Scientist: The target is a DUF6922 domain-containing protein from the Parcubacteria group: MKRLPEIFRSILWSYDFEKCDPKTMKNTIITNTIAYGDLDHWRWIKSFYGVSEVQKTLNNISVSAIRPSAIKLANIMFKS

The starting nanobody, numbered sequentially along its chain, is: EVQLQASGGGLVQPGGSLRLSCAASGISVSTYFMSWYRQAPGKQREVVATITPQGVIYYQDSVEGRFTISRDMAKNTVYLQMNSLKPEDTAVYFCNAWDVDNGEDDYWGQGTQVTVSS

The two are predicted to dock like this:
């Protein structure tokens, strides 16, 4: 089973990182990446989940919880 | 052949300023995600600032308001203006070029050392 890169530990602070499974925690990982992550987190979720899956999760996130620069970058990286 | 040449590092006192330059050849800075990364001893490499082909800019929270990324298309060069420098900004700084549409290929420059010491 592919393990989350160590860079995700800091944005999944409320979880037991050693037990985080990218397949079963997809929406949580994508949401925390957009809210708290940097470009490396964003590159990883794009590579692992693909544009379509990330976009589906983004459609359910409240934009008021996300910095404007992160919204702009997400639109560039994950728009169809 | 792609080359990214980073320069402009040095030793400065807290509160000081430095300007880093990343001269690119073999690619255009206007078509790649251009980023500055840094790596402090014993820490993981982290992204500091990014400018996209569309001109969208993203900063790490700890540097926003103090650092400015920019590019000069005529010189094919990306800059990082670092103001109000703090000891925690001490790191080797790397320039990176990433093609978001081609997935996993990216290019890295050699690092330039920035040391902020009282």
């Amino acid at each position: 089973m592919k393990r989350l890169p160590e860079i995700f530990r800091s944005i999944l602070w409320s979880y037991d990182f050693e037990k985080c499974d990218p397949k079963t925690m997809k929406n949580t990982i994508i949401t925390n990446t957009i809210a708290y992550g940097d470009l490396d987190h964003w590159r990883w979720i794009k590579s692992f989940y693909g544009v379509s899956e990330v976009q589906k999760t983004l459609n359910n996130i409240s934009v008021s919880a996300i910095r404007p620069s992160a919204i702009k970058l997400a639109n560039i990286m994950f728009k169809s | 052949e792609v080359q990214l040449q980073a320069s402009g590092g040095g030793l400065v006192q807290p509160g000081g300023s430095l300007r880093l330059s990343c001269a690119a050849s073999g690619i255009s800075v206007s078509t790649y995600f251009m980023s500055w990364y840094r790596q402090a001893p014993g820490k993981q490499r982290e992204v500091v600032a990014t400018i996209t082909p569309q001109g969208v800019i993203y900063y790490q929270d700890s540097v926003e308001g103090r650092f400015t990324i920019s590019r000069d298309m005529a010189k094919n060069t990306v800059y990082l203006q670092m103001n109000s420098l703090k000891p925690e900004d001490t790191a080797v700084y790397f320039c990176n070029a990433w093609d978001v549409d081609n997935g996993e290929d990216d290019y890295w420059g050699q690092g330039t050392q920035v040391t902020v010491s009282s």

Colleague: All structures and binding outcomes here are computed predictions, and none are measured.

Scientist: What does F33I, in the nanobody's CDR1, do?

Colleague: It is predicted to impair binding. Phe33 rests against the target's Leu39, Leu73, Ile76 and Met77, a hydrophobic patch on its helices. With isoleucine, no reliable binding pose emerges. A smaller, branched side chain probably cannot cover that surface.

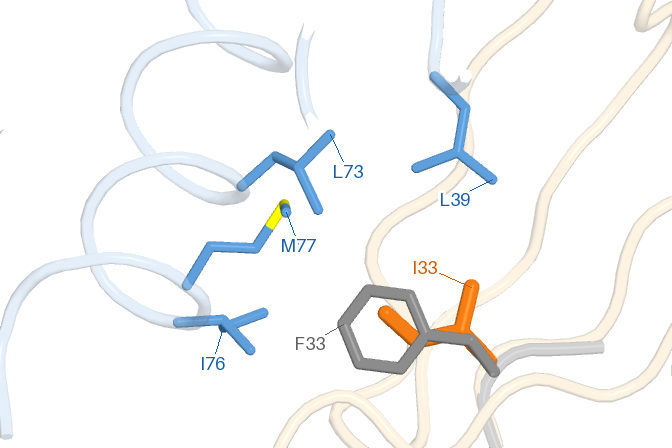
F33I beside target Leu39, Leu73, Ile76 and Met77, with the old side chain gray, the new one orange and target residues blue. Dashes in these pictures mark polar contacts in a single prediction; only those that persist from model to model count as bonds in the text.

Scientist: And D106Q, in CDR3?

Colleague: Predicted binding is impaired. Asp106 forms a salt bridge with the target's Arg43, and the glutamine candidate has no dependable pose. Glutamine is polar but neutral, which suggests the negative charge matters.

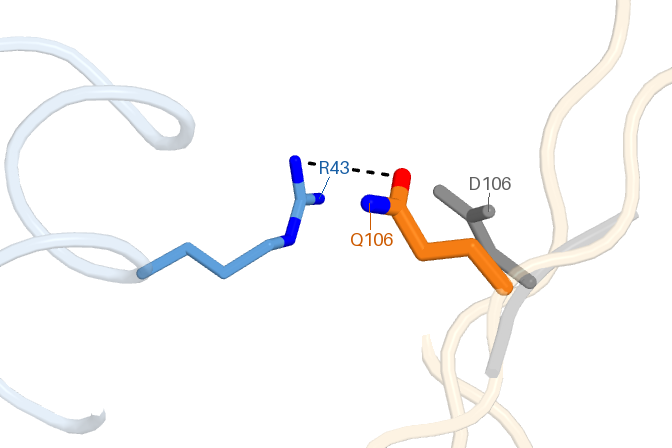
D106Q with the target's Arg43.

Scientist: How does F33W fare?

Colleague: This mutation is expected to impair binding, and the complex becomes uncertain. Tryptophan is aromatic too, but its double ring may be too bulky for the space phenylalanine fills between target Leu39 and the neighboring helix.

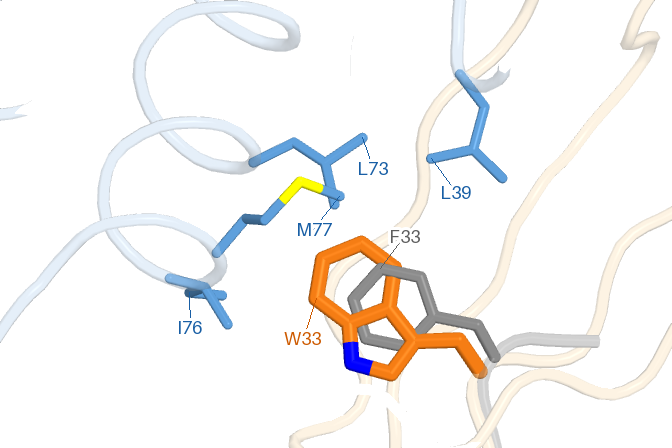
F33W among target Leu39, Leu73, Ile76 and Met77.

Scientist: What about F33L?

Colleague: Leucine is also predicted to impair binding, with no trustworthy pose. It keeps the hydrophobic character but lacks the flat ring, so the patch seems to select for shape as well.

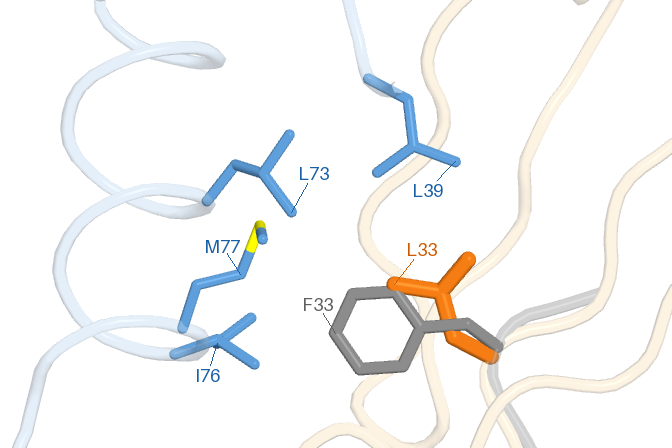
F33L beside target Leu39, Leu73, Ile76 and Met77.

Scientist: What happens with T50S, in CDR2?

Colleague: The prediction is severely impaired binding. Thr50 sits against the target's Leu39, while the serine candidate cannot be placed with confidence. Serine keeps the hydroxyl and drops a methyl group, which may support the local fit.

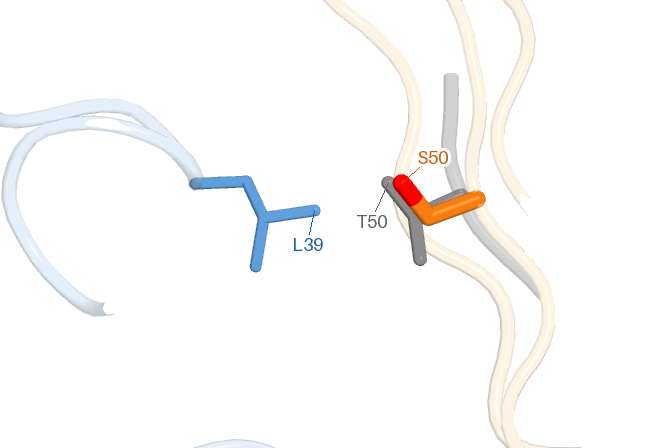
T50S next to the target's Leu39.

Scientist: And Y59F, also in CDR2?

Colleague: Predicted binding is essentially unchanged. Tyr59 only grazes the target's Arg67, and phenylalanine makes no consistent contact, so the hydroxyl appears to contribute little. The starting design remains the baseline.

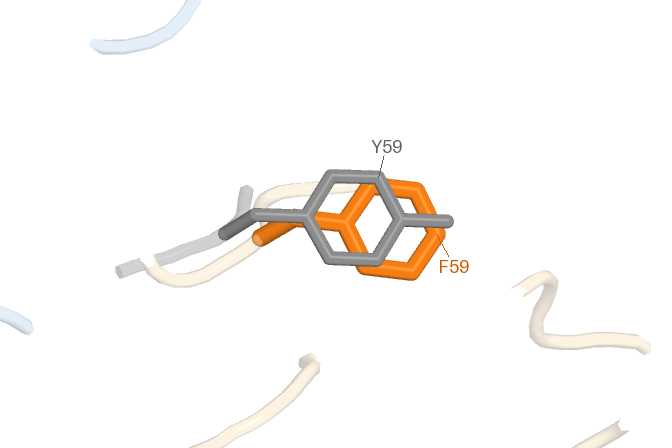
Y59F, with no target residue close enough to draw.

Scientist: What does D106E do?

Colleague: It is predicted to improve binding, and this candidate becomes the baseline. Like aspartate, glutamate forms a salt bridge with the target's Arg43. Its extra methylene may let the charges meet in a more comfortable geometry.

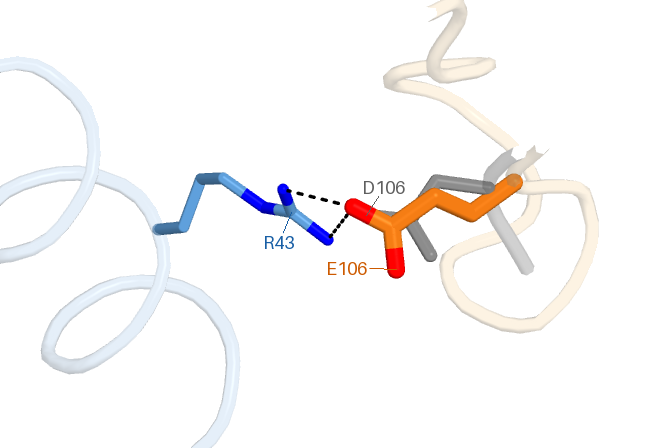
D106E with the target's Arg43.

Scientist: How about S35E, in CDR1?

Colleague: Binding is predicted to be greatly impaired. Ser35 just brushes the target's Leu39, and glutamate leaves no convincing pose. A longer, charged side chain would probably crowd that leucine and be costly to bury.

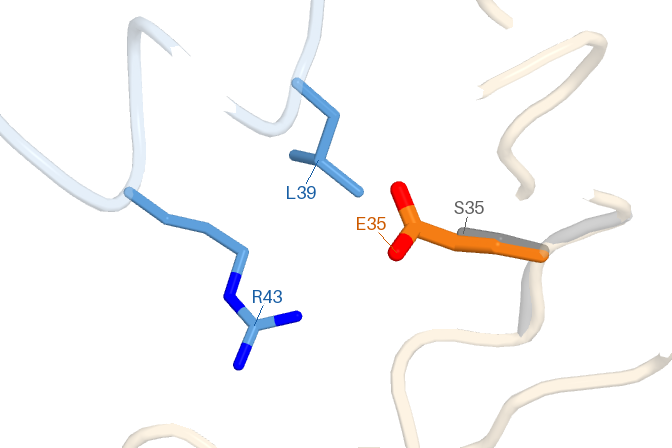
S35E laid onto the earlier design's pose, with target Leu39 and Arg43.

Scientist: What does F33L do with Glu106 in place?

Colleague: Here it is expected to impair binding sharply. The ring's contacts with target Leu39, Leu73, Ile76 and Met77 again give way to an uncertain complex. Glu106 apparently cannot compensate for the missing ring.

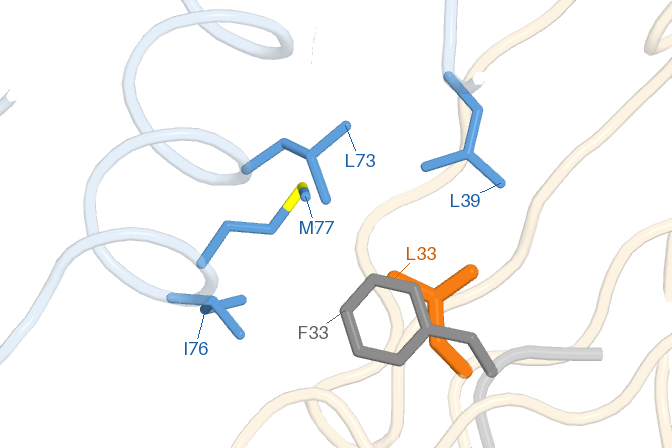
F33L among target Leu39, Leu73, Ile76 and Met77.

Scientist: And V100N, in CDR3?

Colleague: Predicted binding improves, so Asn100 joins Glu106 in the baseline. Valine lies against the target's Lys46 and Met77. Asparagine makes hydrogen bonds to Lys46, including one involving backbone. Its amide can both donate and accept such bonds, which probably suits this polar border of the hydrophobic patch.

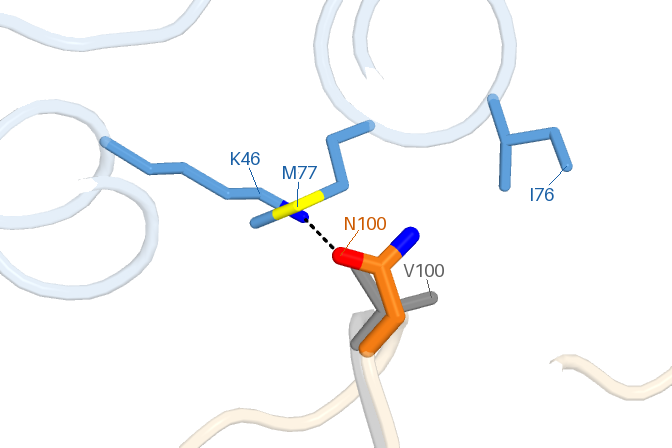
V100N near target Lys46, Ile76 and Met77.

Scientist: What comes of E106D on that baseline?

Colleague: The reversal is predicted to impair binding. Both acids pair with the target's Arg43, although the aspartate candidate loses a salt bridge elsewhere, between nanobody Glu64 and target Arg67. Glutamate comes out ahead in both directions, consistent with its reach being useful, so it stays.

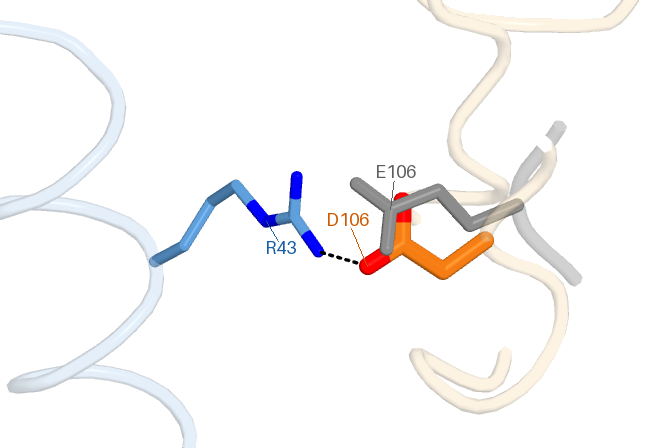
E106D with the target's Arg43.

Scientist: What about Y58D, in CDR2?

Colleague: Predicted binding stays about level, and the baseline stands. Tyr58 hydrogen-bonds to the target's Gly37 backbone and Arg67, and lies against Arg67, Ser69, Ala70 and Leu73. Aspartate makes a salt bridge with Arg67 and a hydrogen bond to Ser69, and still touches Leu73.

Meanwhile, the nanobody's Asp61 and Glu64 lose their salt bridges to Arg67, and its Val56 gains contact with Leu73 as Phe33 loses it. The gains and losses seem to cancel.

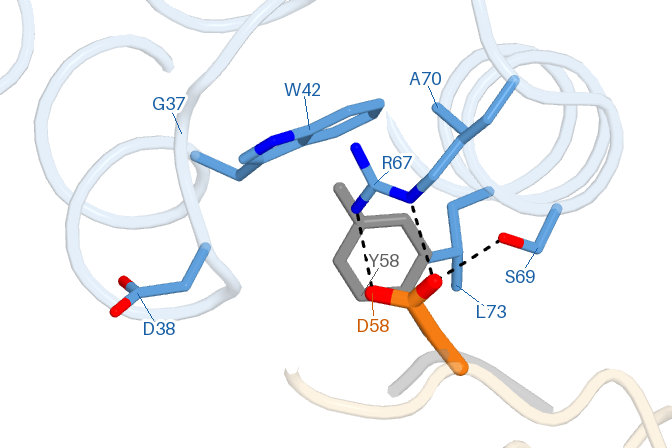
Y58D with target Gly37, Asp38, Trp42, Arg67, Ser69, Ala70 and Leu73.

Scientist: How does T50I turn out?

Colleague: It is predicted to impair binding heavily. In this baseline, Thr50 only skims the target's Leu39, whereas isoleucine presses against it. More contact does not explain a loss, though the added bulk or missing hydroxyl could disturb the fit.

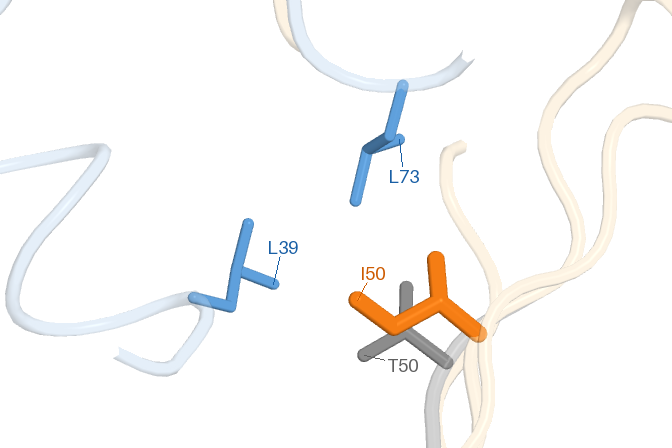
T50I near target Leu39 and Leu73.

Scientist: And F33V?

Colleague: Expected binding is badly impaired. Where phenylalanine spans target Leu39, Leu73, Ile76 and Met77, valine scarcely reaches Leu39. The nanobody's Val56 picks up contact with Leu73, but much of the patch is probably left poorly covered.

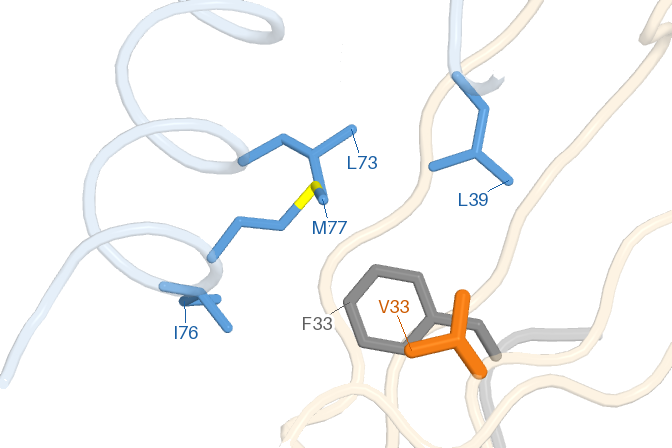
F33V beside target Leu39, Leu73, Ile76 and Met77.

Scientist: What does T50S do alongside Asn100 and Glu106?

Colleague: Again, the prediction is strongly impaired binding. Both side chains touch the target's Leu39 only lightly, but nanobody Tyr58 loses its contacts with target Arg67 and Ser69, including the Arg67 hydrogen bond, and gains contact with Asp38. Since smaller and larger replacements both suffer, threonine may help set how CDR2 meets the target.

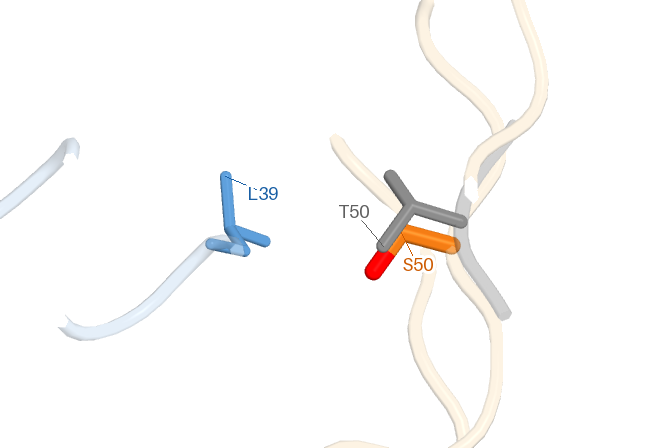
T50S next to the target's Leu39.

Scientist: And Y58R?

Colleague: This mutation is predicted to improve binding and enters the baseline. Arginine gives up tyrosine's hydrogen bonds to target Gly37 and Arg67, makes one to Ser69, and keeps the packing against Ser69, Ala70 and Leu73. It also brings a positive charge near Arg67, and nanobody Glu64 loses its salt bridge there, so the contacts only partly explain the gain. Aspartate also bonds to Ser69, but arginine's longer chain may help by retaining the Ala70 contact.

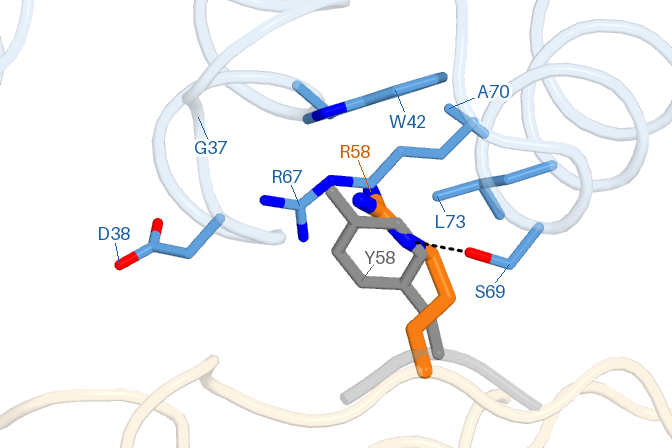
Y58R with target Gly37, Asp38, Trp42, Arg67, Ser69, Ala70 and Leu73.

Scientist: Which design is best overall?

Colleague: The Y58R/V100N/D106E candidate has a confidently modeled interface and is predicted to bind far better than the start. Its sequence is: EVQLQASGGGLVQPGGSLRLSCAASGISVSTYFMSWYRQAPGKQREVVATITPQGVIRYQDSVEGRFTISRDMAKNTVYLQMNSLKPEDTAVYFCNAWDNDNGEDEYWGQGTQVTVSS

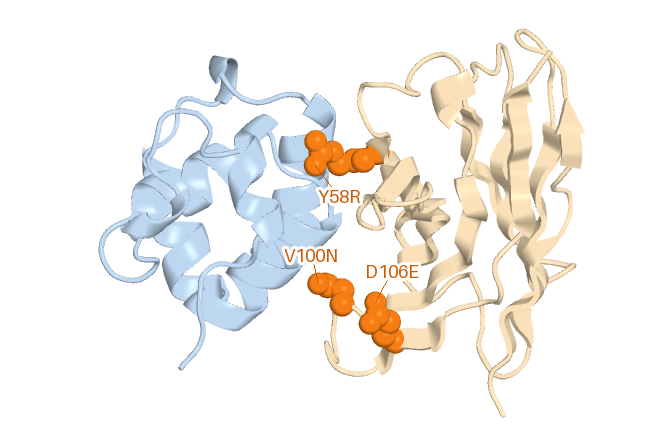
The final complex, with the target pale blue, the nanobody pale orange and side chains that differ from the start as orange spheres.

Scientist: So what does this target want from a binder?

Colleague: The predictions favor phenylalanine at nanobody position 33, covering target Leu39, Leu73, Ile76 and Met77, with threonine at 50 and a small serine at 35. Around that core, they favor glutamate at 106 for target Arg43, asparagine at 100 for Lys46, and arginine at 58 along Ser69, Ala70 and Leu73.

The modeled interface also draws on nanobody positions that no mutation tests. Tyr37 hydrogen-bonds to target Asp40, Asp61 pairs with Arg67, Val47 meets Asp38 and Leu39, and Trp98 lies against Arg43 and Met77. The nanobody's Thr52, Gln54 and Val56 gather around Ile76.

The predictions argue against aliphatic side chains or a larger ring at 33, serine or isoleucine at 50, glutamate at 35, and a neutral amide or shorter acid at 106.